Designing a minibinder against a bacterial ester cyclase

The target is a bacterial ester cyclase, with this sequence: MTQDENKAVVSRFVEEFWSQGNIAAADELMTADATIVLPGRGQVSKESFKAFAVTLRSAFPDWYSTQEELIAEDDRVGERWTGRGTHRGEFLGVPPTGRQVTVPGFVFYRLTSGKIVEFRGLFDGLSMLHQLGAIPPPEQAEA

The starting binder has this sequence: SSYNLTHEEKAKLVVRLAEKKSLLYAAGVAYLVLDEEDLKELKKRLRKEDFDLIREYMDAMMSGDFKKIEEARRKIKEYEPKYRRRLRRR

Computed backbone of the complex, before any changes:
């Protein structure tokens, strides 16, 4: 697969899985044994990954992931993204707030034969919760 | 930045949220933001029953099994009144 074809697979995955909520895209576009690593959690199963995506869209029905940059070299794709949504449903025990979030992030992918075999994502959960007003503001500890 | 918290600070945040909001609220925040080192700090700061419910919720979320997730949520909700009564006795 060319680097441009790898970028296209990643773009299709992000659009279908995250922005459209088509959970089956993970089965079509990722291998069954794909390595999925999230910061702070280590490796997670594809089932856990899909369950989180369902939870996210349930809480933010208008969730949309914008790909700000894509770079590719050989079998790897690096993505800088911005996710946006309005908090309309319960999110992990937090009642809906009606607030909008803007969540930046990065993913590094590896692909083989047009399928994602590795997903290494970065997600700032504290920032997201802060935007929702779900945790107290950071203390003004600095002097 | 001020939201770059130490393991201890994250654990204290989760405890404070359990007290001020609910155990379910705290469990959701824990799932989103705590790693294994943070959990060691959280375990030190909670009664075993309280910690076990939060950990069970996090494990259910990690499994991806919606039935387990709903069961874990239900257990926390049923337990919450006992937890709240204990807080009032302090």
């Amino acid at each position: 697969m060319t680097q441009d074809e790898n970028k296209a697979v990643v773009s299709r995955f992000v659009e279908e899985f995250w922005s459209q909520g088509n959970i089956a895209a993970a089965d079509e576009l990722m291998t069954a044994d794909a390595t999925i690593v999230l910061p702070g959690r280590g490796q997670v199963s594809k089932e856990s990954f899909k369950a989180f995506a369902v939870t996210l869209r349930s809480a933010f029905p208008d969730w949309y992931s914008t790909q700000e940059e894509l770079i590719a070299e050989d079998d790897r794709v690096g993505e800088r993204w911005t996710g946006r949504g309005t908090h309309r449903g319960e999110f992990l025990g937090v009642p809906p707030t009606g607030r909008q979030v803007t969540v930046p992030g990065f993913v590094f992918y590896r692909l083989t034969s047009g399928k994602i075999v590795e997903f290494r994502g970065l997600f700032d959960g504290l920032s997201m919760l802060h935007q929702l007003g779900a945790i107290p503001p950071p203390e003004q500890a600095e002097a | 930045s001020s939201y770059n918290l130490t393991h201890e600070e994250k654990a204290k945040l989760v405890v404070r949220l359990a007290e001020k909001k609910s155990l379910l609220y705290a469990a959701g925040v824990a799932y989103l933001v705590l790693d294994e080192e943070d959990l060691k700090e959280l375990k030190k700061r909670l009664r075993k029953e309280d910690f076990d419910l939060i950990r069970e919720y996090m494990d259910a979320m990690m499994s991806g099994d919606f039935k387990k997730i709903e069961e874990a949520r239900r257990k926390i909700k049923e337990y919450e009144p006992k937890y709240r009564r204990r807080l009032r006795r302090r």

Binding effects are read from computed models of the complex and their interface scores, so neither structures nor outcomes are measured.

1. The first candidate makes two binder substitutions, Tyr25Asn and Tyr31Glu, in helix 2. Tyr25 rests against target Val94, Pro95 and Ala134 and hydrogen bonds to the Ala134 backbone. Tyr31 contacts target Arg41 and Leu92, and its backbone hydrogen bonds to Arg41. The candidate scores below the starting design, which remains the incumbent, the best design so far and the base for the next candidate. Asn25 reaches only target Gly93, while Glu31 forms a salt bridge with Arg41 but leaves Leu92. The charge pair may not repay the lost nonpolar contact, though neither substitution is isolated.

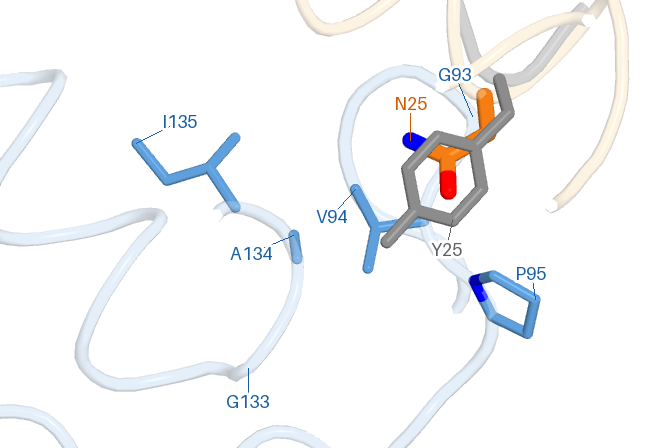
Tyr25Asn near target Val94, Pro95 and Ala134, with the old side chain gray, the new one orange and target residues blue. In every panel, a dashed line is a polar contact in that particular model; the text counts only contacts that most of the models share.

2. Tyr25Arg replaces the same tyrosine, and Gly64Val alters a binder loop residue that grazes target Glu47, Ser48 and Ala51. The predicted effect is strongly negative. The binder cannot be placed reliably, so contacts cannot show which substitution is responsible.

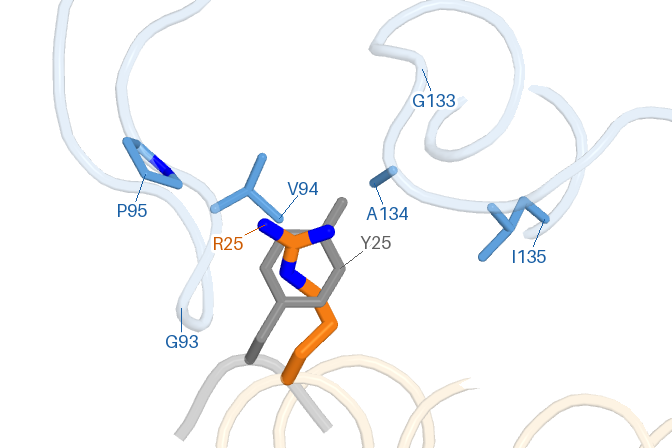
Tyr25Arg beside target Val94, Pro95 and Ala134.

3. Leu24Met changes a helix 2 residue in faint contact with target Leu92 and Gly93. This candidate scores about level with the incumbent and is not kept. Methionine makes the same faint contacts, suggesting a peripheral position. Elsewhere, binder Tyr3 gains contact with target His130.

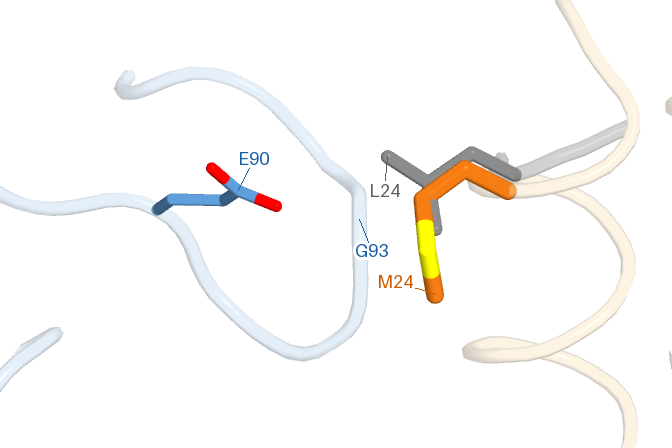
Leu24Met with target Glu90 and Gly93.

4. Tyr3Arg lies in the binder's N-terminal loop, where tyrosine brushes target Asp124, Leu126 and Pro138. The predicted effect is roughly neutral, and the incumbent stays. Arginine finds no lasting partner, but there is probably little to lose here at this stage.

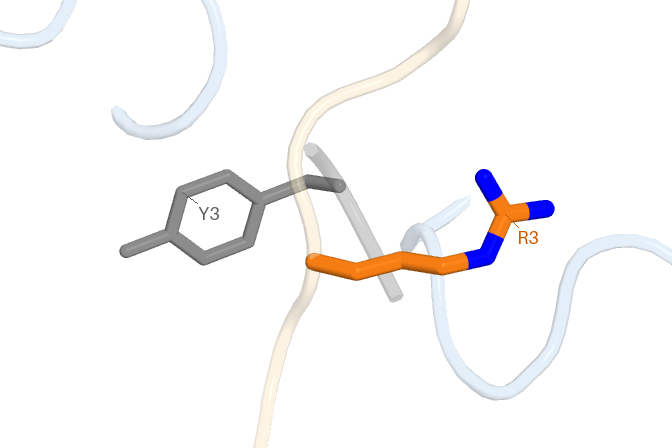
Tyr3Arg, with the old binder overlaid on the new pose and no target residue near enough to draw.

5. Leu24Val, beside target Leu92 and Gly93, accompanies Phe66Trp in helix 5, where phenylalanine contacts target Ala51. The pair scores much like the incumbent and is set aside. Val24 remains marginal and Trp66 shifts to target Val54, apparently trading one small nonpolar contact for another.

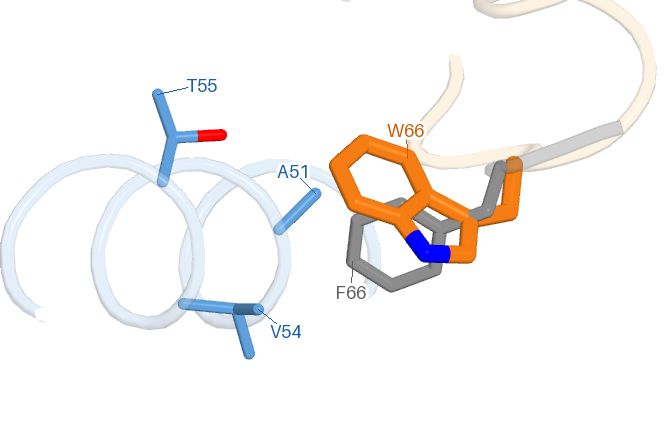
Phe66Trp near target Ala51, Val54 and Thr55.

6. Leu13Tyr replaces a helix 1 leucine that lies against target Ile135 and Pro136. The candidate scores below the incumbent. Its binding geometry is uncertain, so a poor fit of the larger, more polar ring is only a possibility.

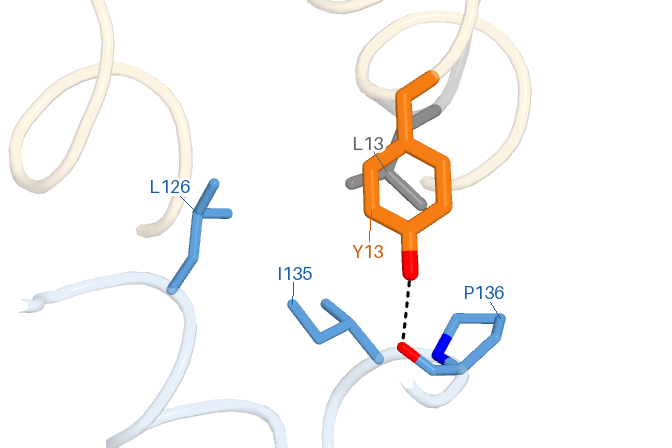
Leu13Tyr with target Leu126, Ile135 and Pro136.

7. Val29Phe changes a helix 2 valine in contact with target Leu129. The predicted effect is negative. No dependable pose emerges to explain this, although the ring may need more room than the site offers.

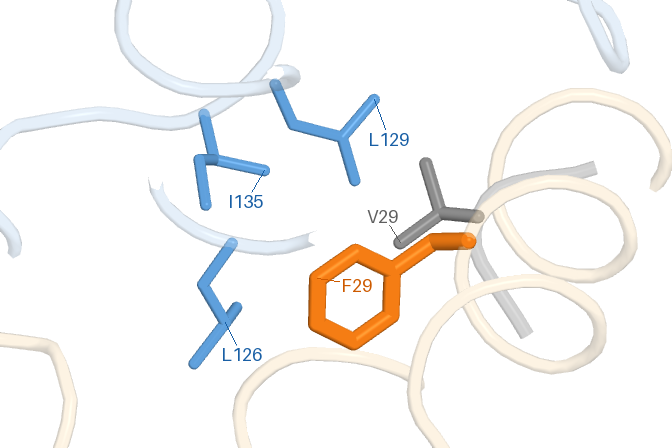
Val29Phe near target Leu126, Leu129 and Ile135.

8. Met61Arg sits in helix 4, where the methionine backbone hydrogen bonds to target Ser48. The candidate scores far above the incumbent and takes its place. Arg61 keeps the backbone bond, adds a hydrogen bond to target Thr55 and leans on target Leu92. Arginine probably suits this mixed surface because it pairs a long aliphatic stem with a tip that donates hydrogen bonds.

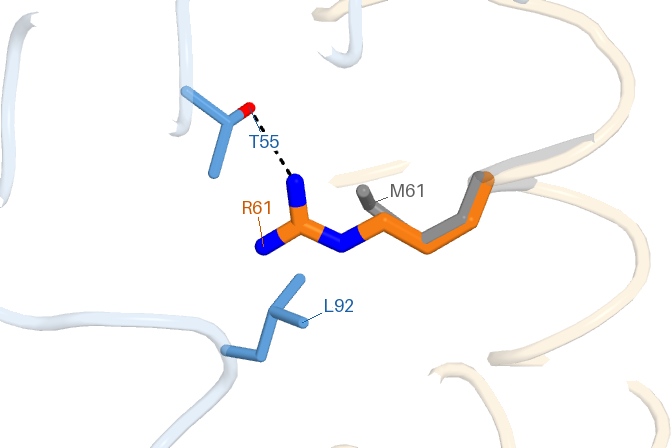
Met61Arg with target Thr55 and Leu92.

9. Tyr25Lys replaces the binder ring that meets target Val94, Pro95 and Ala134. The predicted effect is about neutral, and tyrosine is retained. Lys25 touches only Val94. Meanwhile, binder Leu24 settles against target Gly93, and binder Leu32 leaves target Phe91 but gains a backbone hydrogen bond to target Arg41. These adjustments, with lysine's aliphatic stem, may compensate for the ring.

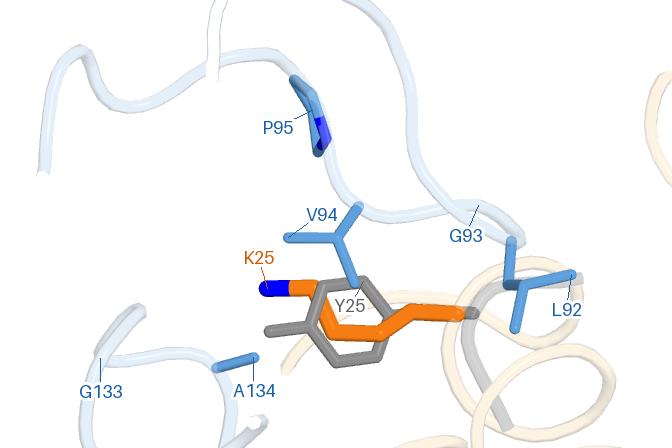
Tyr25Lys beside target Gly93, Val94, Pro95 and Ala134.

10. Tyr3Met is combined with Leu13Tyr. In the incumbent, Tyr3 now contacts target Leu126, His130 and Pro138, while Leu13 meets target Ile135 and Pro136. Together they score far below the incumbent. Met3 has no stable contact, and Tyr13 moves to Pro138. Binder Leu24 gains target Gly93, but binder Leu5, Tyr25 and Leu32 lose target Leu126, Pro95 and Phe91, respectively. Candidate 6 makes Leu13Tyr a likely contributor, though its share is unknown.

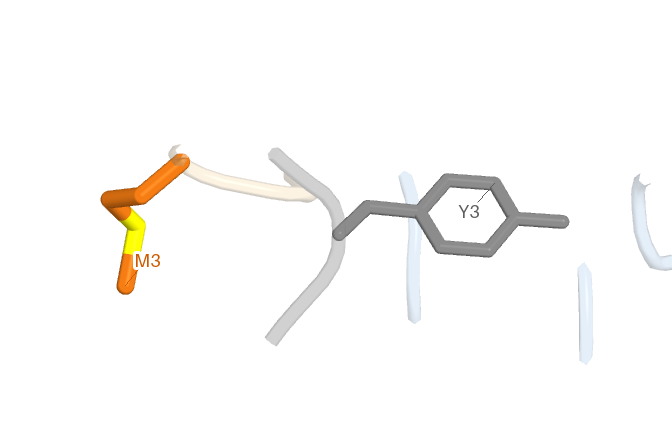
Tyr3Met, with the old binder overlaid on the new pose and no target residue within drawing range.

11. Ser2Trp changes an N-terminal residue with no regular partner, and Phe66Leu replaces a ring now touching target Ala51 and Val54. The predicted effect is negative. Trp2 reaches target Leu126, Ile135 and Pro138, whereas Leu66 only skims Ala51. Binder Tyr3 gains a hydrogen bond to target Asp124 and binder Leu24 meets target Gly93, but binder Leu5 loses Leu126, and binder Leu13 and Leu17 lose Ile135. Tryptophan may displace existing contacts, and the smaller Leu66 may also carry a cost.

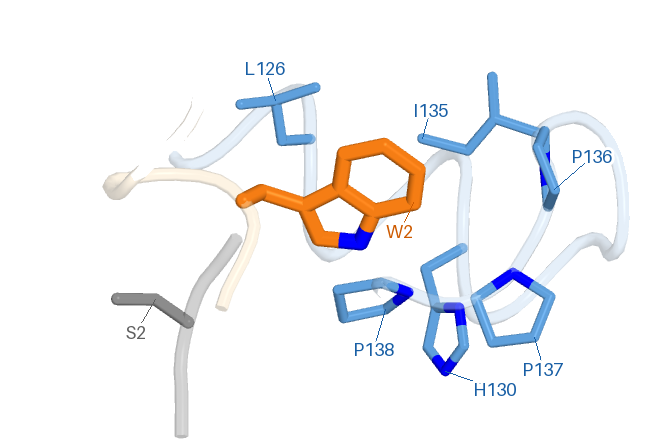
Ser2Trp near target Leu126, Ile135 and Pro138, with the old binder overlaid on the new pose.

12. Val33Ser alters a helix 2 residue seated against target Gly125 and Leu126. This candidate scores far below the incumbent. Ser33 keeps only Leu126, and binder Leu17 loses target Ile135. A small polar side chain probably covers this nonpolar spot poorly.

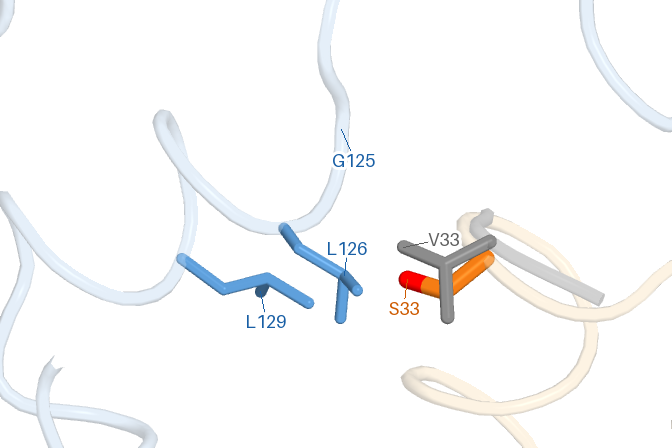
Val33Ser with target Gly125, Leu126 and Leu129.

13. Ser2Trp is paired with Tyr3Asp, replacing the unengaged serine and the ring that contacts target Leu126, His130 and Pro138. The predicted effect is negative. Trp2 spreads over target His130 and Ile135 through Pro138, but Asp3 makes no persistent contact. Binder Leu5 and Leu17 again lose target Leu126 and Ile135, respectively. Both Trp2 candidates appear to gain contacts at their neighbors' expense, although neither tests tryptophan alone.

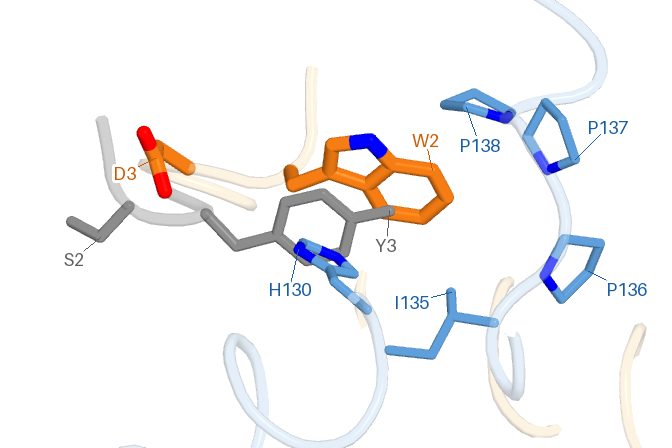
Ser2Trp and Tyr3Asp near target His130 and Ile135 through Pro138, with the old binder overlaid on the new pose.

14. Tyr31Thr replaces a helix 2 residue that now contacts target Arg41, Phe52 and Leu92, with a backbone hydrogen bond to Arg41. The result scores below the incumbent. Thr31 hardly reaches Arg41 and Leu92, the hydrogen bond disappears, and binder Leu32 loses Phe52. Threonine seems too short to span this patch.

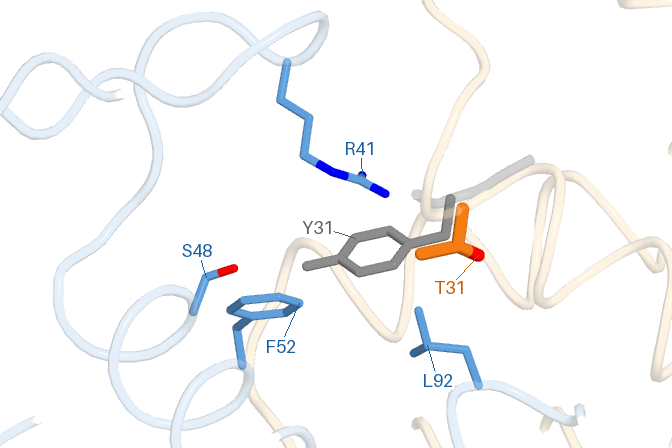
Tyr31Thr among target Arg41, Ser48, Phe52 and Leu92.

15. Val33Leu lengthens the binder side chain facing target Gly125 and Leu126. Here the predicted effect is negative. Leu33 keeps both partners and adds target Leu129, yet binder Leu17 and Leu32 lose target Ile135 and Phe91, respectively. Taken with serine, this suggests that the site prefers a nonpolar group of valine's size, with extra bulk disturbing the fit elsewhere.

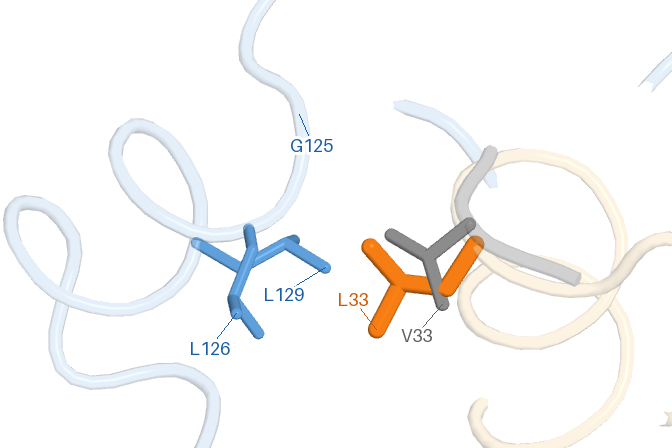
Val33Leu with target Gly125, Leu126 and Leu129.

16. Ser2Tyr changes the unengaged N-terminal serine, and Leu17Val shortens a helix 1 residue touching target Ile135. The candidate scores above the incumbent, and both substitutions carry forward. Tyr2 contacts target Leu126, His130, Ile135, Pro137 and Pro138, and hydrogen bonds to the target backbone at Pro136 and Pro137. Val17 keeps Ile135, which binder Val29 now also reaches, and binder Leu24 gains target Gly93. In exchange, binder Tyr3 loses Leu126, binder Leu32 loses target Phe91, and binder Tyr25 loses its hydrogen bond to target Ala134. Tyrosine's mix of packing and hydrogen bonding plausibly helps, but the credit belongs to the pair.

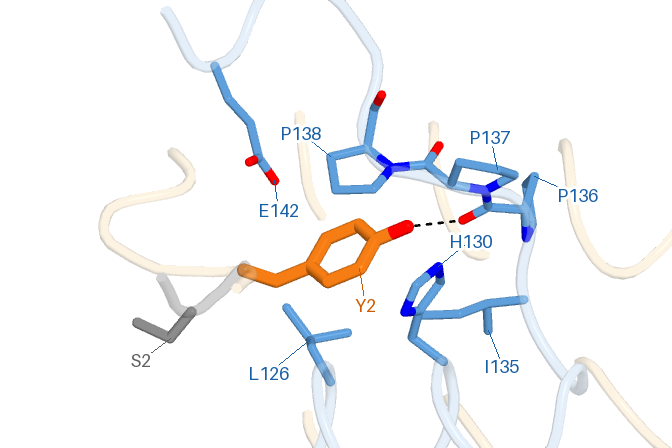
Ser2Tyr beside target Leu126, His130 and Ile135 through Pro138.

17. Met58Ile alters a helix 4 residue with no consistent target contact. The predicted effect is positive, and this candidate becomes the incumbent. Ile58 only grazes target Arg41, while binder Leu5 loses target Leu126 and binder Met62 loses its backbone hydrogen bond to target Ser48. The contacts do not explain the gain.

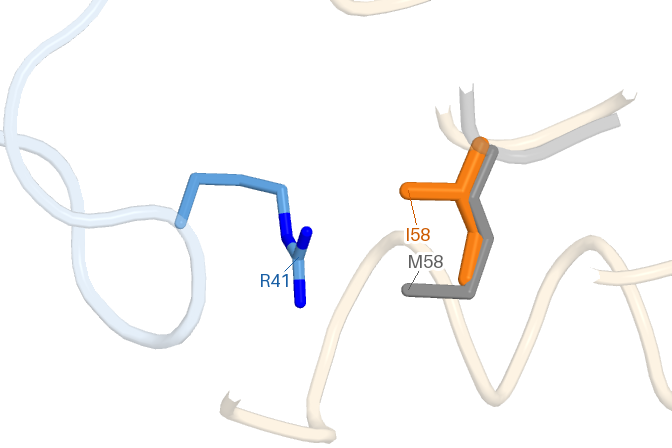
Met58Ile near target Arg41.

18. Tyr25Phe changes the ring on target Val94, Pro95 and Ala134, and Phe66Trp changes the ring on target Ala51 and Val54. The candidate scores far below the incumbent. Both new rings keep those partners, and binder Leu5 regains target Leu126. However, binder Val17 and Val29 lose target Ile135, and binder Lys21 loses a hydrogen bond to the backbone of target Gly133. A shift in the binder's seating may be responsible. Neither substitution can be singled out, since Trp66 and Lys25 each appear in neutral candidates on earlier backgrounds.

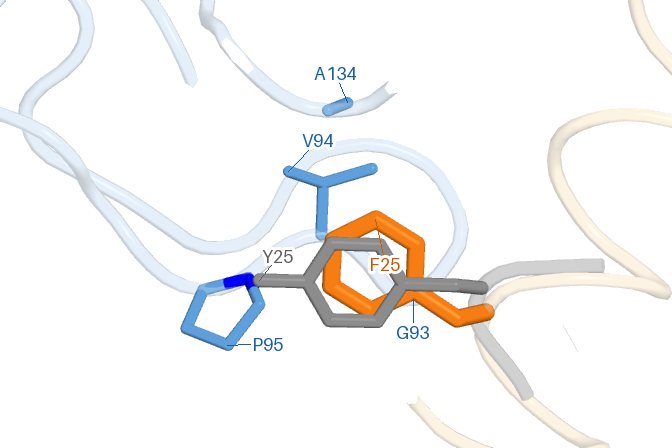
Tyr25Phe with target Gly93, Val94, Pro95 and Ala134.

The best design overall is candidate 17, which carries Ser2Tyr, Leu17Val, Met58Ile and Met61Arg. It scores far above the starting design, and its interface is predicted with confidence.

Its sequence is: SYYNLTHEEKAKLVVRVAEKKSLLYAAGVAYLVLDEEDLKELKKRLRKEDFDLIREYIDARMSGDFKKIEEARRKIKEYEPKYRRRLRRR

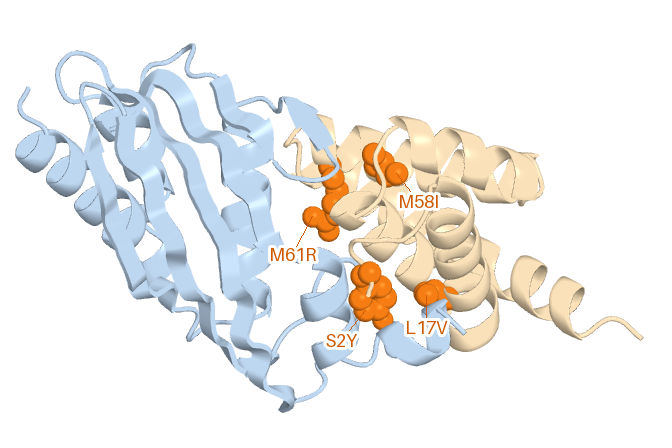
The final complex, with the target pale blue, the binder pale orange and side chains that differ from the start as orange spheres.

For this target, the predictions favor a largely nonpolar helix 2 at the center of the interface. Binder Leu32, never varied here, contacts target Phe52, Leu92, Phe123, Gly125 and Leu129. Around it, compact valines are preferred at binder positions 29 and 33, and tyrosine at 31 spans target Arg41, Phe52 and Leu92. Binder Tyr25 covers target Val94, Pro95 and Ala134, though lysine is tolerated in one background. From helix 1, the aliphatic Leu13 and Val17 meet target Ile135.

Beyond this core, the predictions favor side chains that both pack and hydrogen bond. The clearest case is binder Arg61, reaching target Thr55 and Leu92. Binder Tyr2, introduced with Val17, lies along target Leu126, Ile135 and Pro138, although its hydrogen bonds do not persist in the final model. Binder Ile58 is favored for reasons that remain unclear. Binder Phe66 on target Ala51 and Val54 extends the interface, as does an untested salt bridge from binder Arg73 to target Glu90.

The predictions disfavor tyrosine at binder position 13, phenylalanine at 29, threonine at 31, and either serine or leucine at 33. They also caution against judging a substitution by its own new contacts, since several candidates that score below the incumbent gain locally while loosening helix 1's modelled hold on target Ile135.